Side-chain replacements in a nanobody against an XRE family regulator

The target is an XRE family transcriptional regulator from Methylobacterium, possibly a single domain of it: MITLTRPVFTPQDLQEVLRVRIEEAGSARVAAAALSVSAAYMLDVRHGRRPASRRLLAALGLELAIVPVEPMEGARHVA

The starting nanobody, numbered sequentially along its chain, is: DVQLVESGGGLVQPGGSLRLSCAASESIFPLLTMAWYRQGPGEQRELVAVITSSGSTDYADSVKGRFTISRDNAKNMVYLLMSNLRPEDTAVYYCNRKNGRPWGQGTQVTVSS

Co-folded model of the target and the binder:
Amino acid sequence: MITLTRPVFTPQDLQEVLRVRIEEAGSARVAAAALSVSAAYMLDVRHGRRPASRRLLAALGLELAIVPVEPMEGARHVA
Amino acid sequence: DVQLVESGGGLVQPGGSLRLSCAASESIFPLLTMAWYRQGPGEQRELVAVITSSGSTDYADSVKGRFTISRDNAKNMVYLLMSNLRPEDTAVYYCNRKNGRPWGQGTQVTVSS
């Protein structure tokens, strides 16, 4: 049996990645240049003001994915 | 809270090899730049090796050709394969994301005859 697992990340995970990338680089300007985006755009995505473009995701080695939703709590379990 | 657990250190003779492991408990681990640092007796902590999320690596001049950093993103692991060890490699080795805090406890490597 072969199980292939790819990690899936939320938009909040992406915001945290961008925060960490800014910290690694020492500034938003340097971090944004490394990803070939403007600092203003990067900060907007970092703070949840704008969605990440497909280009930004690709620069981070990411792509959009369709994932199953979690079952609703009341649909499967009775408290 | 990010937790980093280094392991694999020990006592080894000059010319020997060791493989250090680092377990990370961060959900975004596959997207982080990870690094190994070391601190020898009476010395400042120094960067030893770096690996980006895409797998690009860089090394301190003192360890080039002898040490290999690698990662397993499925297991949230970082490794340091140390070959041809020398007494001056004696140090506590630490794993972290680049420029990250806090530090773990590290793992002691002692190279002595």

Nothing here was measured in the laboratory; all structures and effects on binding are computational predictions.

Problem 1. The binder's Pro30 in CDR1 rests on target Pro7 and Phe9, Ser53 in CDR2 grazes target Arg21, and Lys98 in CDR3 grazes target Glu24. What does Pro30Ile+Ser53Asp+Lys98Arg do?

Solution. The combination is predicted to be beneficial and becomes the parent sequence, the best design so far and the basis for the next round. Ile30 touches target Phe9, Arg98 still only grazes Glu24, and Asp53 forms a salt bridge with Arg21. Binder Arg97 also gains a bridge to target Glu24. Better charge pairing may contribute, but this round cannot credit any one replacement.

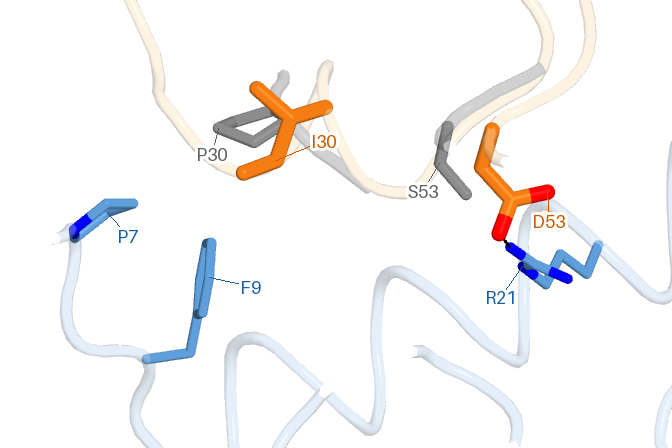
Pro30Ile and Ser53Asp near target Pro7, Phe9 and Arg21, with old side chains gray, new ones orange and target residues blue. Throughout, dashed lines are the polar contacts of just the one model drawn; the discussion ignores those that don't recur across predictions.

Problem 2. Binder Asp53 now pairs with target Arg21. How does Asp53Met compare?

Solution. It is expected to hurt, so Asp53 stays. Methionine lies against target Arg21 and Leu60, but this nonpolar contact apparently cannot repay the lost salt bridge.

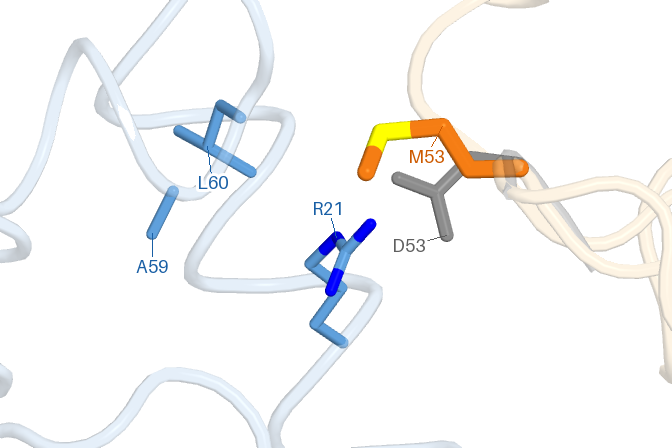
Asp53Met with target Arg21, Ala59 and Leu60.

Problem 3. In CDR3, binder Arg97 touches target Val20 and bridges to Glu23 and Glu24, with the like charge of Arg19 nearby. What follows from Arg97Lys?

Solution. The replacement is predicted to be damaging and is dropped. Lysine remains near target Val20 and Arg19 but loses both bridges, although binder Thr33 gains a hydrogen bond to target Glu24. Arginine's longer reach and broad guanidinium group probably serve the two helical glutamates better.

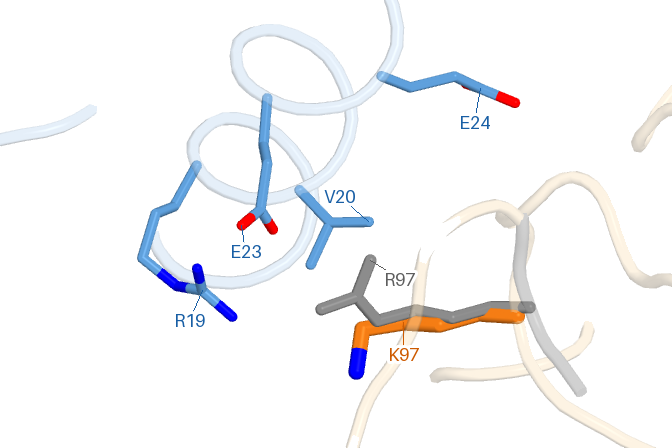
Arg97Lys with target Arg19, Val20, Glu23 and Glu24.

Problem 4. Asn99, in the binder's CDR3, has no stable target contact in the parent sequence. What is the effect of Asn99Lys?

Solution. Lysine is predicted to be advantageous and joins the parent sequence. It hydrogen-bonds to the backbone of target Glu23 and lies along Glu24, while binder Arg98 gains a backbone hydrogen bond to Glu24. A long, positive side chain plausibly suits this acidic stretch of helix.

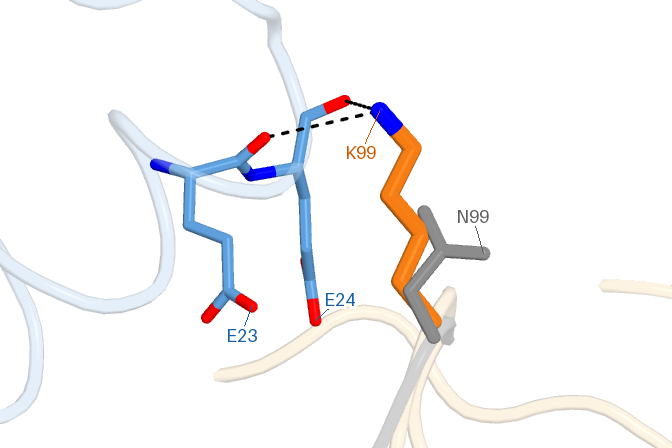
Asn99Lys with target Glu23 and Glu24.

Problem 5. Binder Ser27 in CDR1 sits against the target's loop residues Pro7 and Phe9. Does Ser27Thr change the prediction?

Solution. It is predicted to be neutral, and the parent sequence is unchanged. Threonine touches the same two residues, so its extra methyl group seems to add little.

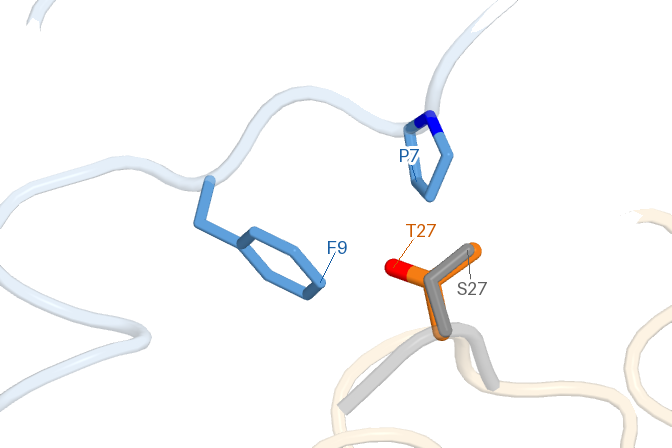
Ser27Thr with target Pro7 and Phe9.

Problem 6. Asp58 in the binder's CDR2 makes no lasting contact with the target. How does Asp58Asn fare?

Solution. The replacement is predicted to be tolerated, without real gain, and is not kept. Asparagine makes no steady contact either, suggesting that this charge lies too far away to matter much.

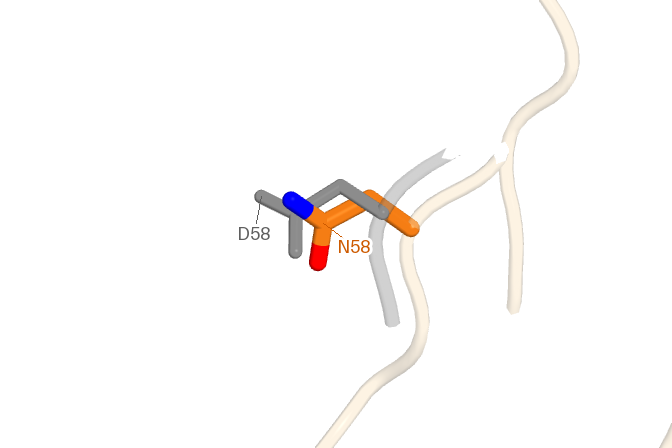
Asp58Asn, with no target residue close enough to be drawn.

Problem 7. Binder Arg98 touches target Glu24 and makes a backbone hydrogen bond to it, while binder Asp58 and Gly100 have no steady partners. What about Asp58Asn+Arg98Lys+Gly100Arg?

Solution. Together they are predicted to be deleterious and are discarded. Lys98 keeps both interactions and the other two positions still make none, so the contacts do not explain the decline. Asp58Asn was neutral alone, which casts suspicion on the CDR3 replacements without separating them.

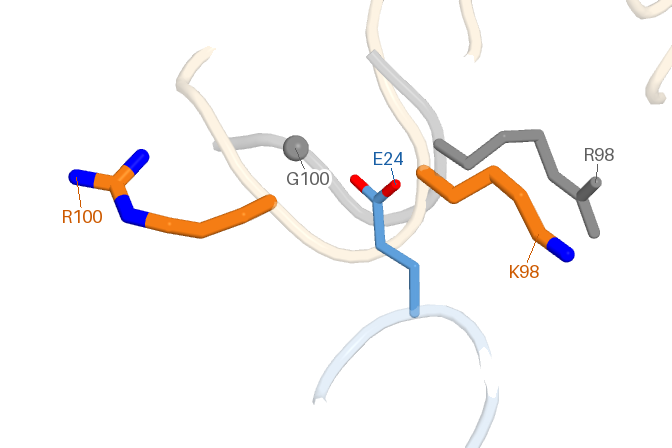
Arg98Lys and Gly100Arg with target Glu24.

Problem 8. With binder Arg98 still held against target Glu24, what does Arg98Tyr do?

Solution. Tyrosine is expected to hurt, and arginine remains. The ring touches target Glu24, but the backbone hydrogen bond disappears, as do binder Lys99's contacts with target Glu23 and Glu24. An uncharged aromatic side chain may shift this part of CDR3 out of position.

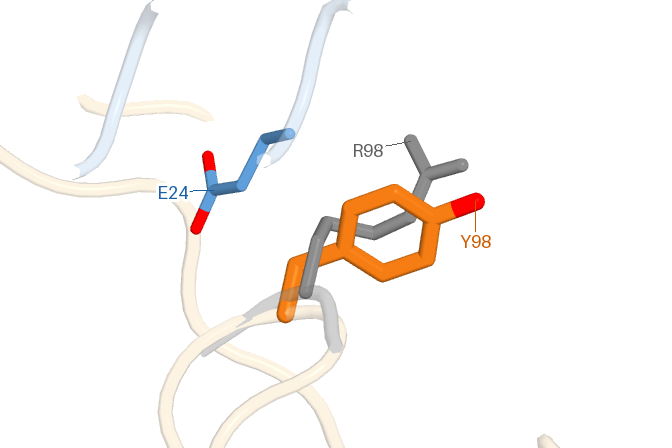
Arg98Tyr with target Glu24.

Problem 9. Binder Arg97 covers target Val20 and pairs with Glu23 and Glu24. What happens with Arg97Pro?

Solution. This is predicted to be severely damaging and is rejected. Proline only brushes target Val20 and makes no salt bridges, and binder Arg98 and Lys99 lose their hydrogen bonds to the target. Binder Ile28 gains contact with target Glu16, but proline probably both removes a key charge and distorts CDR3.

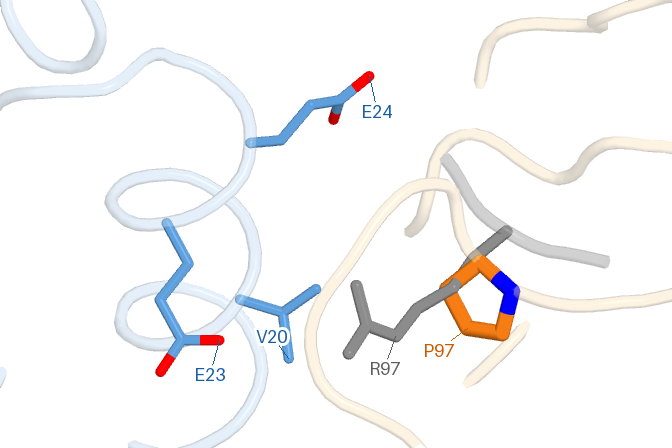
Arg97Pro with target Val20, Glu23 and Glu24.

Problem 10. Binder Asp53 makes its salt bridge with target Arg21. How does Asp53Asn compare?

Solution. Asparagine is predicted to be strongly deleterious, so aspartate is retained. The amide has nearly the same shape, yet makes only glancing contact with target Arg21 and Leu60. The negative charge thus appears to be what counts; methionine may have suffered less because it offered some packing instead.

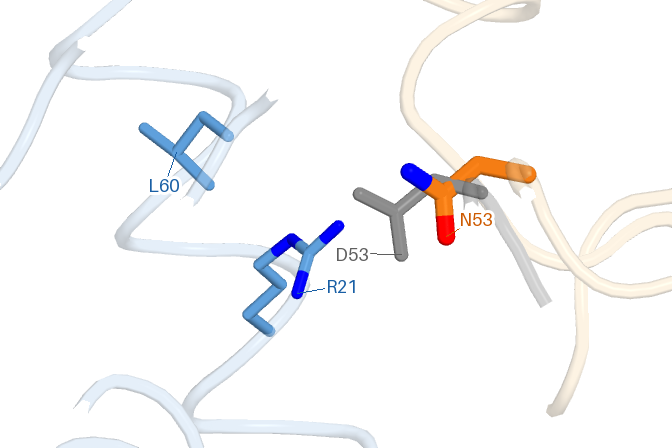
Asp53Asn with target Arg21 and Leu60.

Problem 11. In the binder's CDR1, Ser27 touches target Pro7 and Phe9, Leu32 touches target Val17 and Val20, and Met34 has no steady partner. What is the result of Ser27Thr+Leu32Tyr+Met34Arg?

Solution. The set is expected to help and becomes the new parent sequence. Thr27 and Tyr32 keep their predecessors' partners, and Arg34 has none. Binder Ile28 trades target Phe9 for Glu16, and binder Leu31 loses its backbone hydrogen bond to target Arg21. These contacts offer no clear explanation. Tyrosine might cover the valines more fully, but its effect cannot be separated from the others.

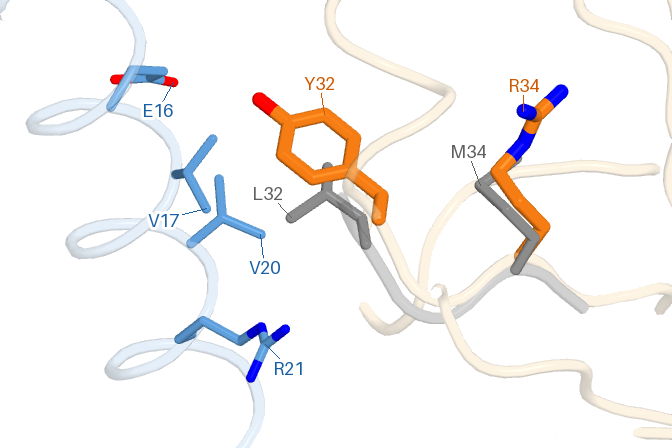
Leu32Tyr and Met34Arg with target Glu16, Val17, Val20 and Arg21.

Problem 12. Binder Ile30 meets target Pro7 and Phe9, binder Tyr32 covers target Val17 and Val20, and binder Asp53 pairs with target Arg21. What does Ile30Thr+Tyr32Ile+Asp53Phe do?

Solution. It is expected to hurt badly and is set aside. Thr30 just skims target Phe9, Ile32 keeps only Val20, and Phe53 leans on Arg21 and Leu60 without a salt bridge. Binder Leu31 regains its backbone hydrogen bond, but thinner packing and the lost charge pair probably outweigh that.

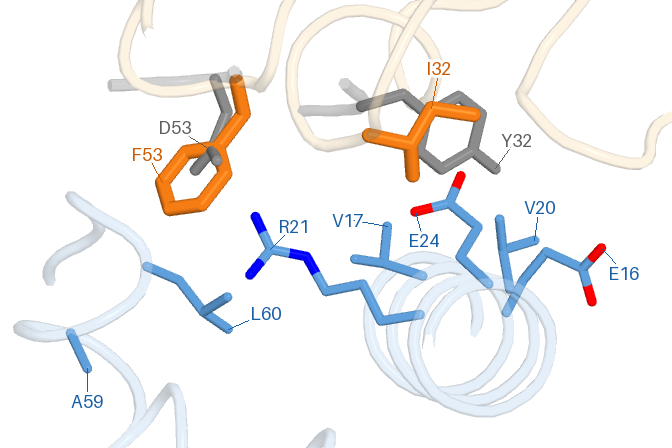
Tyr32Ile and Asp53Phe with target Val17, Val20, Arg21 and Leu60.

Problem 13. Binder Thr27 touches target Pro7 and Phe9, binder Leu31 touches target Phe9 and Val17, and binder Arg97 bridges target Glu23 and Glu24. How does Thr27Ile+Leu31Pro+Arg97Val fare?

Solution. The trio is predicted to be highly damaging and goes no further. No reliable binding arrangement emerges, so new contacts cannot be described. Valine cannot make arginine's salt bridges and proline may bend CDR1, though neither can be blamed alone.

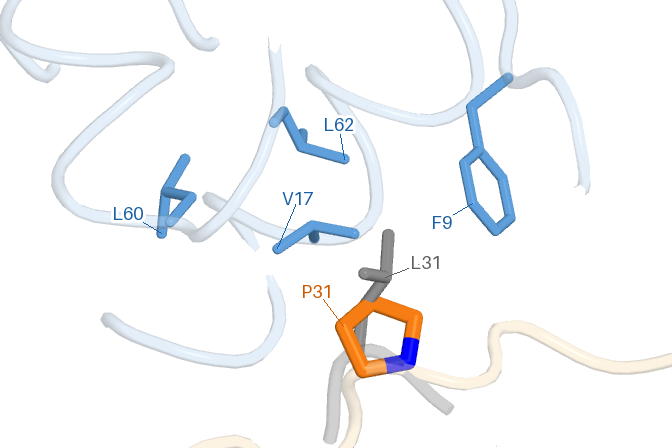
Leu31Pro, from the variant laid onto the earlier design's pose, with target Phe9, Val17, Leu60 and Leu62.

Problem 14. Ile28 in the binder's CDR1 nestles against Asp13, Glu16 and Val17 on the target helix. What follows from Ile28Asn?

Solution. This single replacement is predicted to be severely deleterious and is not adopted. The nanobody can no longer be placed on the target with confidence. Although two of its partners are acidic, isoleucine probably acts as a hydrophobic anchor against their carbon atoms and Val17, a role a polar amide fills poorly.

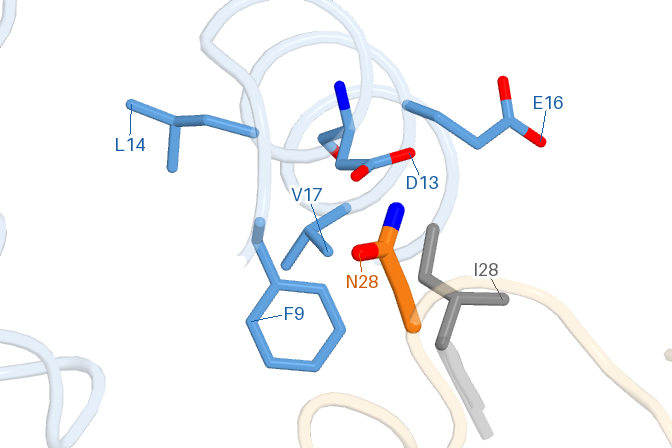
Ile28Asn, laid onto the earlier design's pose, with target Phe9, Asp13, Leu14, Glu16 and Val17.

Problem 15. Binder Leu31 contacts target Phe9 and Val17, while binder Thr33 grazes target Glu24 and binder Arg98 makes a backbone hydrogen bond to it. What about Leu31Val+Thr33Arg+Arg98Asp?

Solution. These replacements are expected to hurt greatly, and the parent sequence stands. The modelled complex is too uncertain to show contacts. Valine may fall short of leucine's partners, Arg33 may crowd the interface, and Asp98 may repel target Glu24, but their shares are unknown.

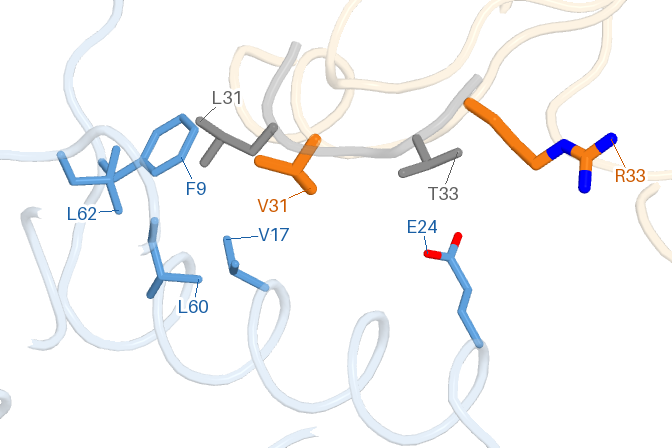
Leu31Val and Thr33Arg with target Phe9, Val17, Glu24, Leu60 and Leu62.

Problem 16. Binder Thr27 lies on target Pro7 and Phe9, binder Asp53 pairs with target Arg21, and binder Arg98 holds target Glu24. What does Thr27Ser+Asp53His+Arg98Lys do?

Solution. The combination is predicted to be damaging and is not carried forward. Ser27 keeps the same contacts, while Lys98 touches target Glu24 without the backbone hydrogen bond. His53 hydrogen-bonds to target Arg21 and the Ala59 backbone and touches Leu60. Losing the salt bridge is a plausible cause, consistent with earlier rounds, though not isolated here.

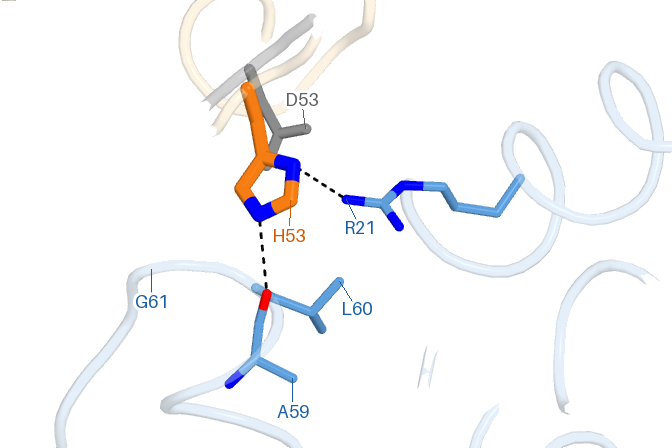
Asp53His with target Arg21, Ala59, Leu60 and Gly61.

Problem 17. Binder Ile30 rests against target Pro7 and Phe9. How does Ile30Tyr compare?

Solution. Tyrosine is predicted to be deleterious, so isoleucine stays. The ring reaches both target residues, but binder Thr27 loses its contact with target Pro7. The added bulk may nudge CDR1 out of its fit.

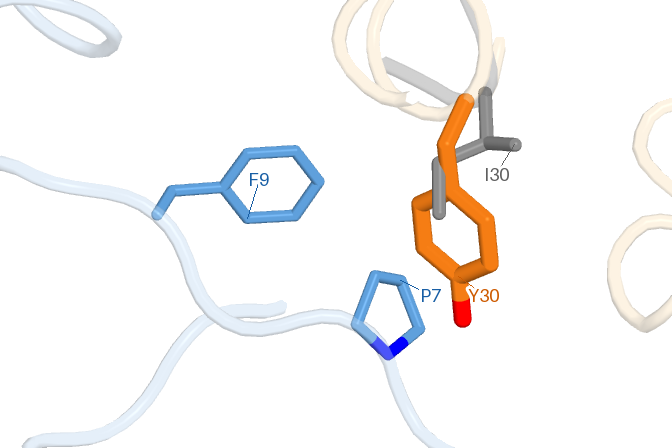
Ile30Tyr with target Pro7 and Phe9.

Problem 18. Binder Leu31 and Tyr32 together cover target Phe9, Val17 and Val20, and binder Arg97 bridges target Glu23 and Glu24. What is the effect of Leu31Pro+Tyr32Phe+Arg97Lys?

Solution. The set is predicted to be very damaging and is discarded. No trustworthy binding geometry is found. Arg97Lys was already unfavorable alone, and proline in CDR1 may compound the loss, though Leu31Pro was never tried by itself.

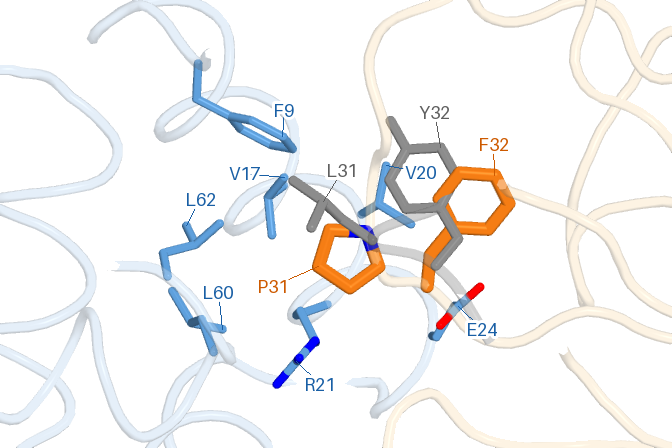
Leu31Pro and Tyr32Phe with target Phe9, Val17, Val20 and Arg21.

The best design is the parent sequence from round 11, carrying Ser27Thr+Pro30Ile+Leu32Tyr+Met34Arg+Ser53Asp+Lys98Arg+Asn99Lys. It is predicted to be far better than the start, with a confidently modelled interface: DVQLVESGGGLVQPGGSLRLSCAASETIFILYTRAWYRQGPGEQRELVAVITDSGSTDYADSVKGRFTISRDNAKNMVYLLMSNLRPEDTAVYYCNRRKGRPWGQGTQVTVSS

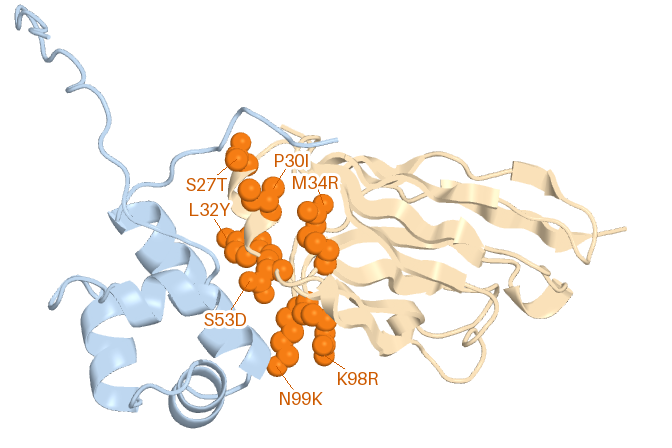
The whole final complex, with the target pale blue, the binder pale orange and side chains that differ from the start as orange spheres.

The predictions favor a binder that combines hydrophobic packing with matched charges. In CDR1, Ile28, Ile30, Leu31 and Tyr32 cover the target's Pro7, Phe9, Val17 and Val20, with either serine or threonine fitting at binder position 27. In CDR2, a negative Asp53 is favored opposite target Arg21. In CDR3, Arg97, Arg98 and Lys99 meet target Glu23 and Glu24, with arginine preferred to lysine at 97.

On the binder, the predictions argue against a polar amide at 28, tyrosine at 30 or 98, uncharged residues at 53 and proline at 97. Replacing Leu31 also looks risky, although it was changed only in combinations.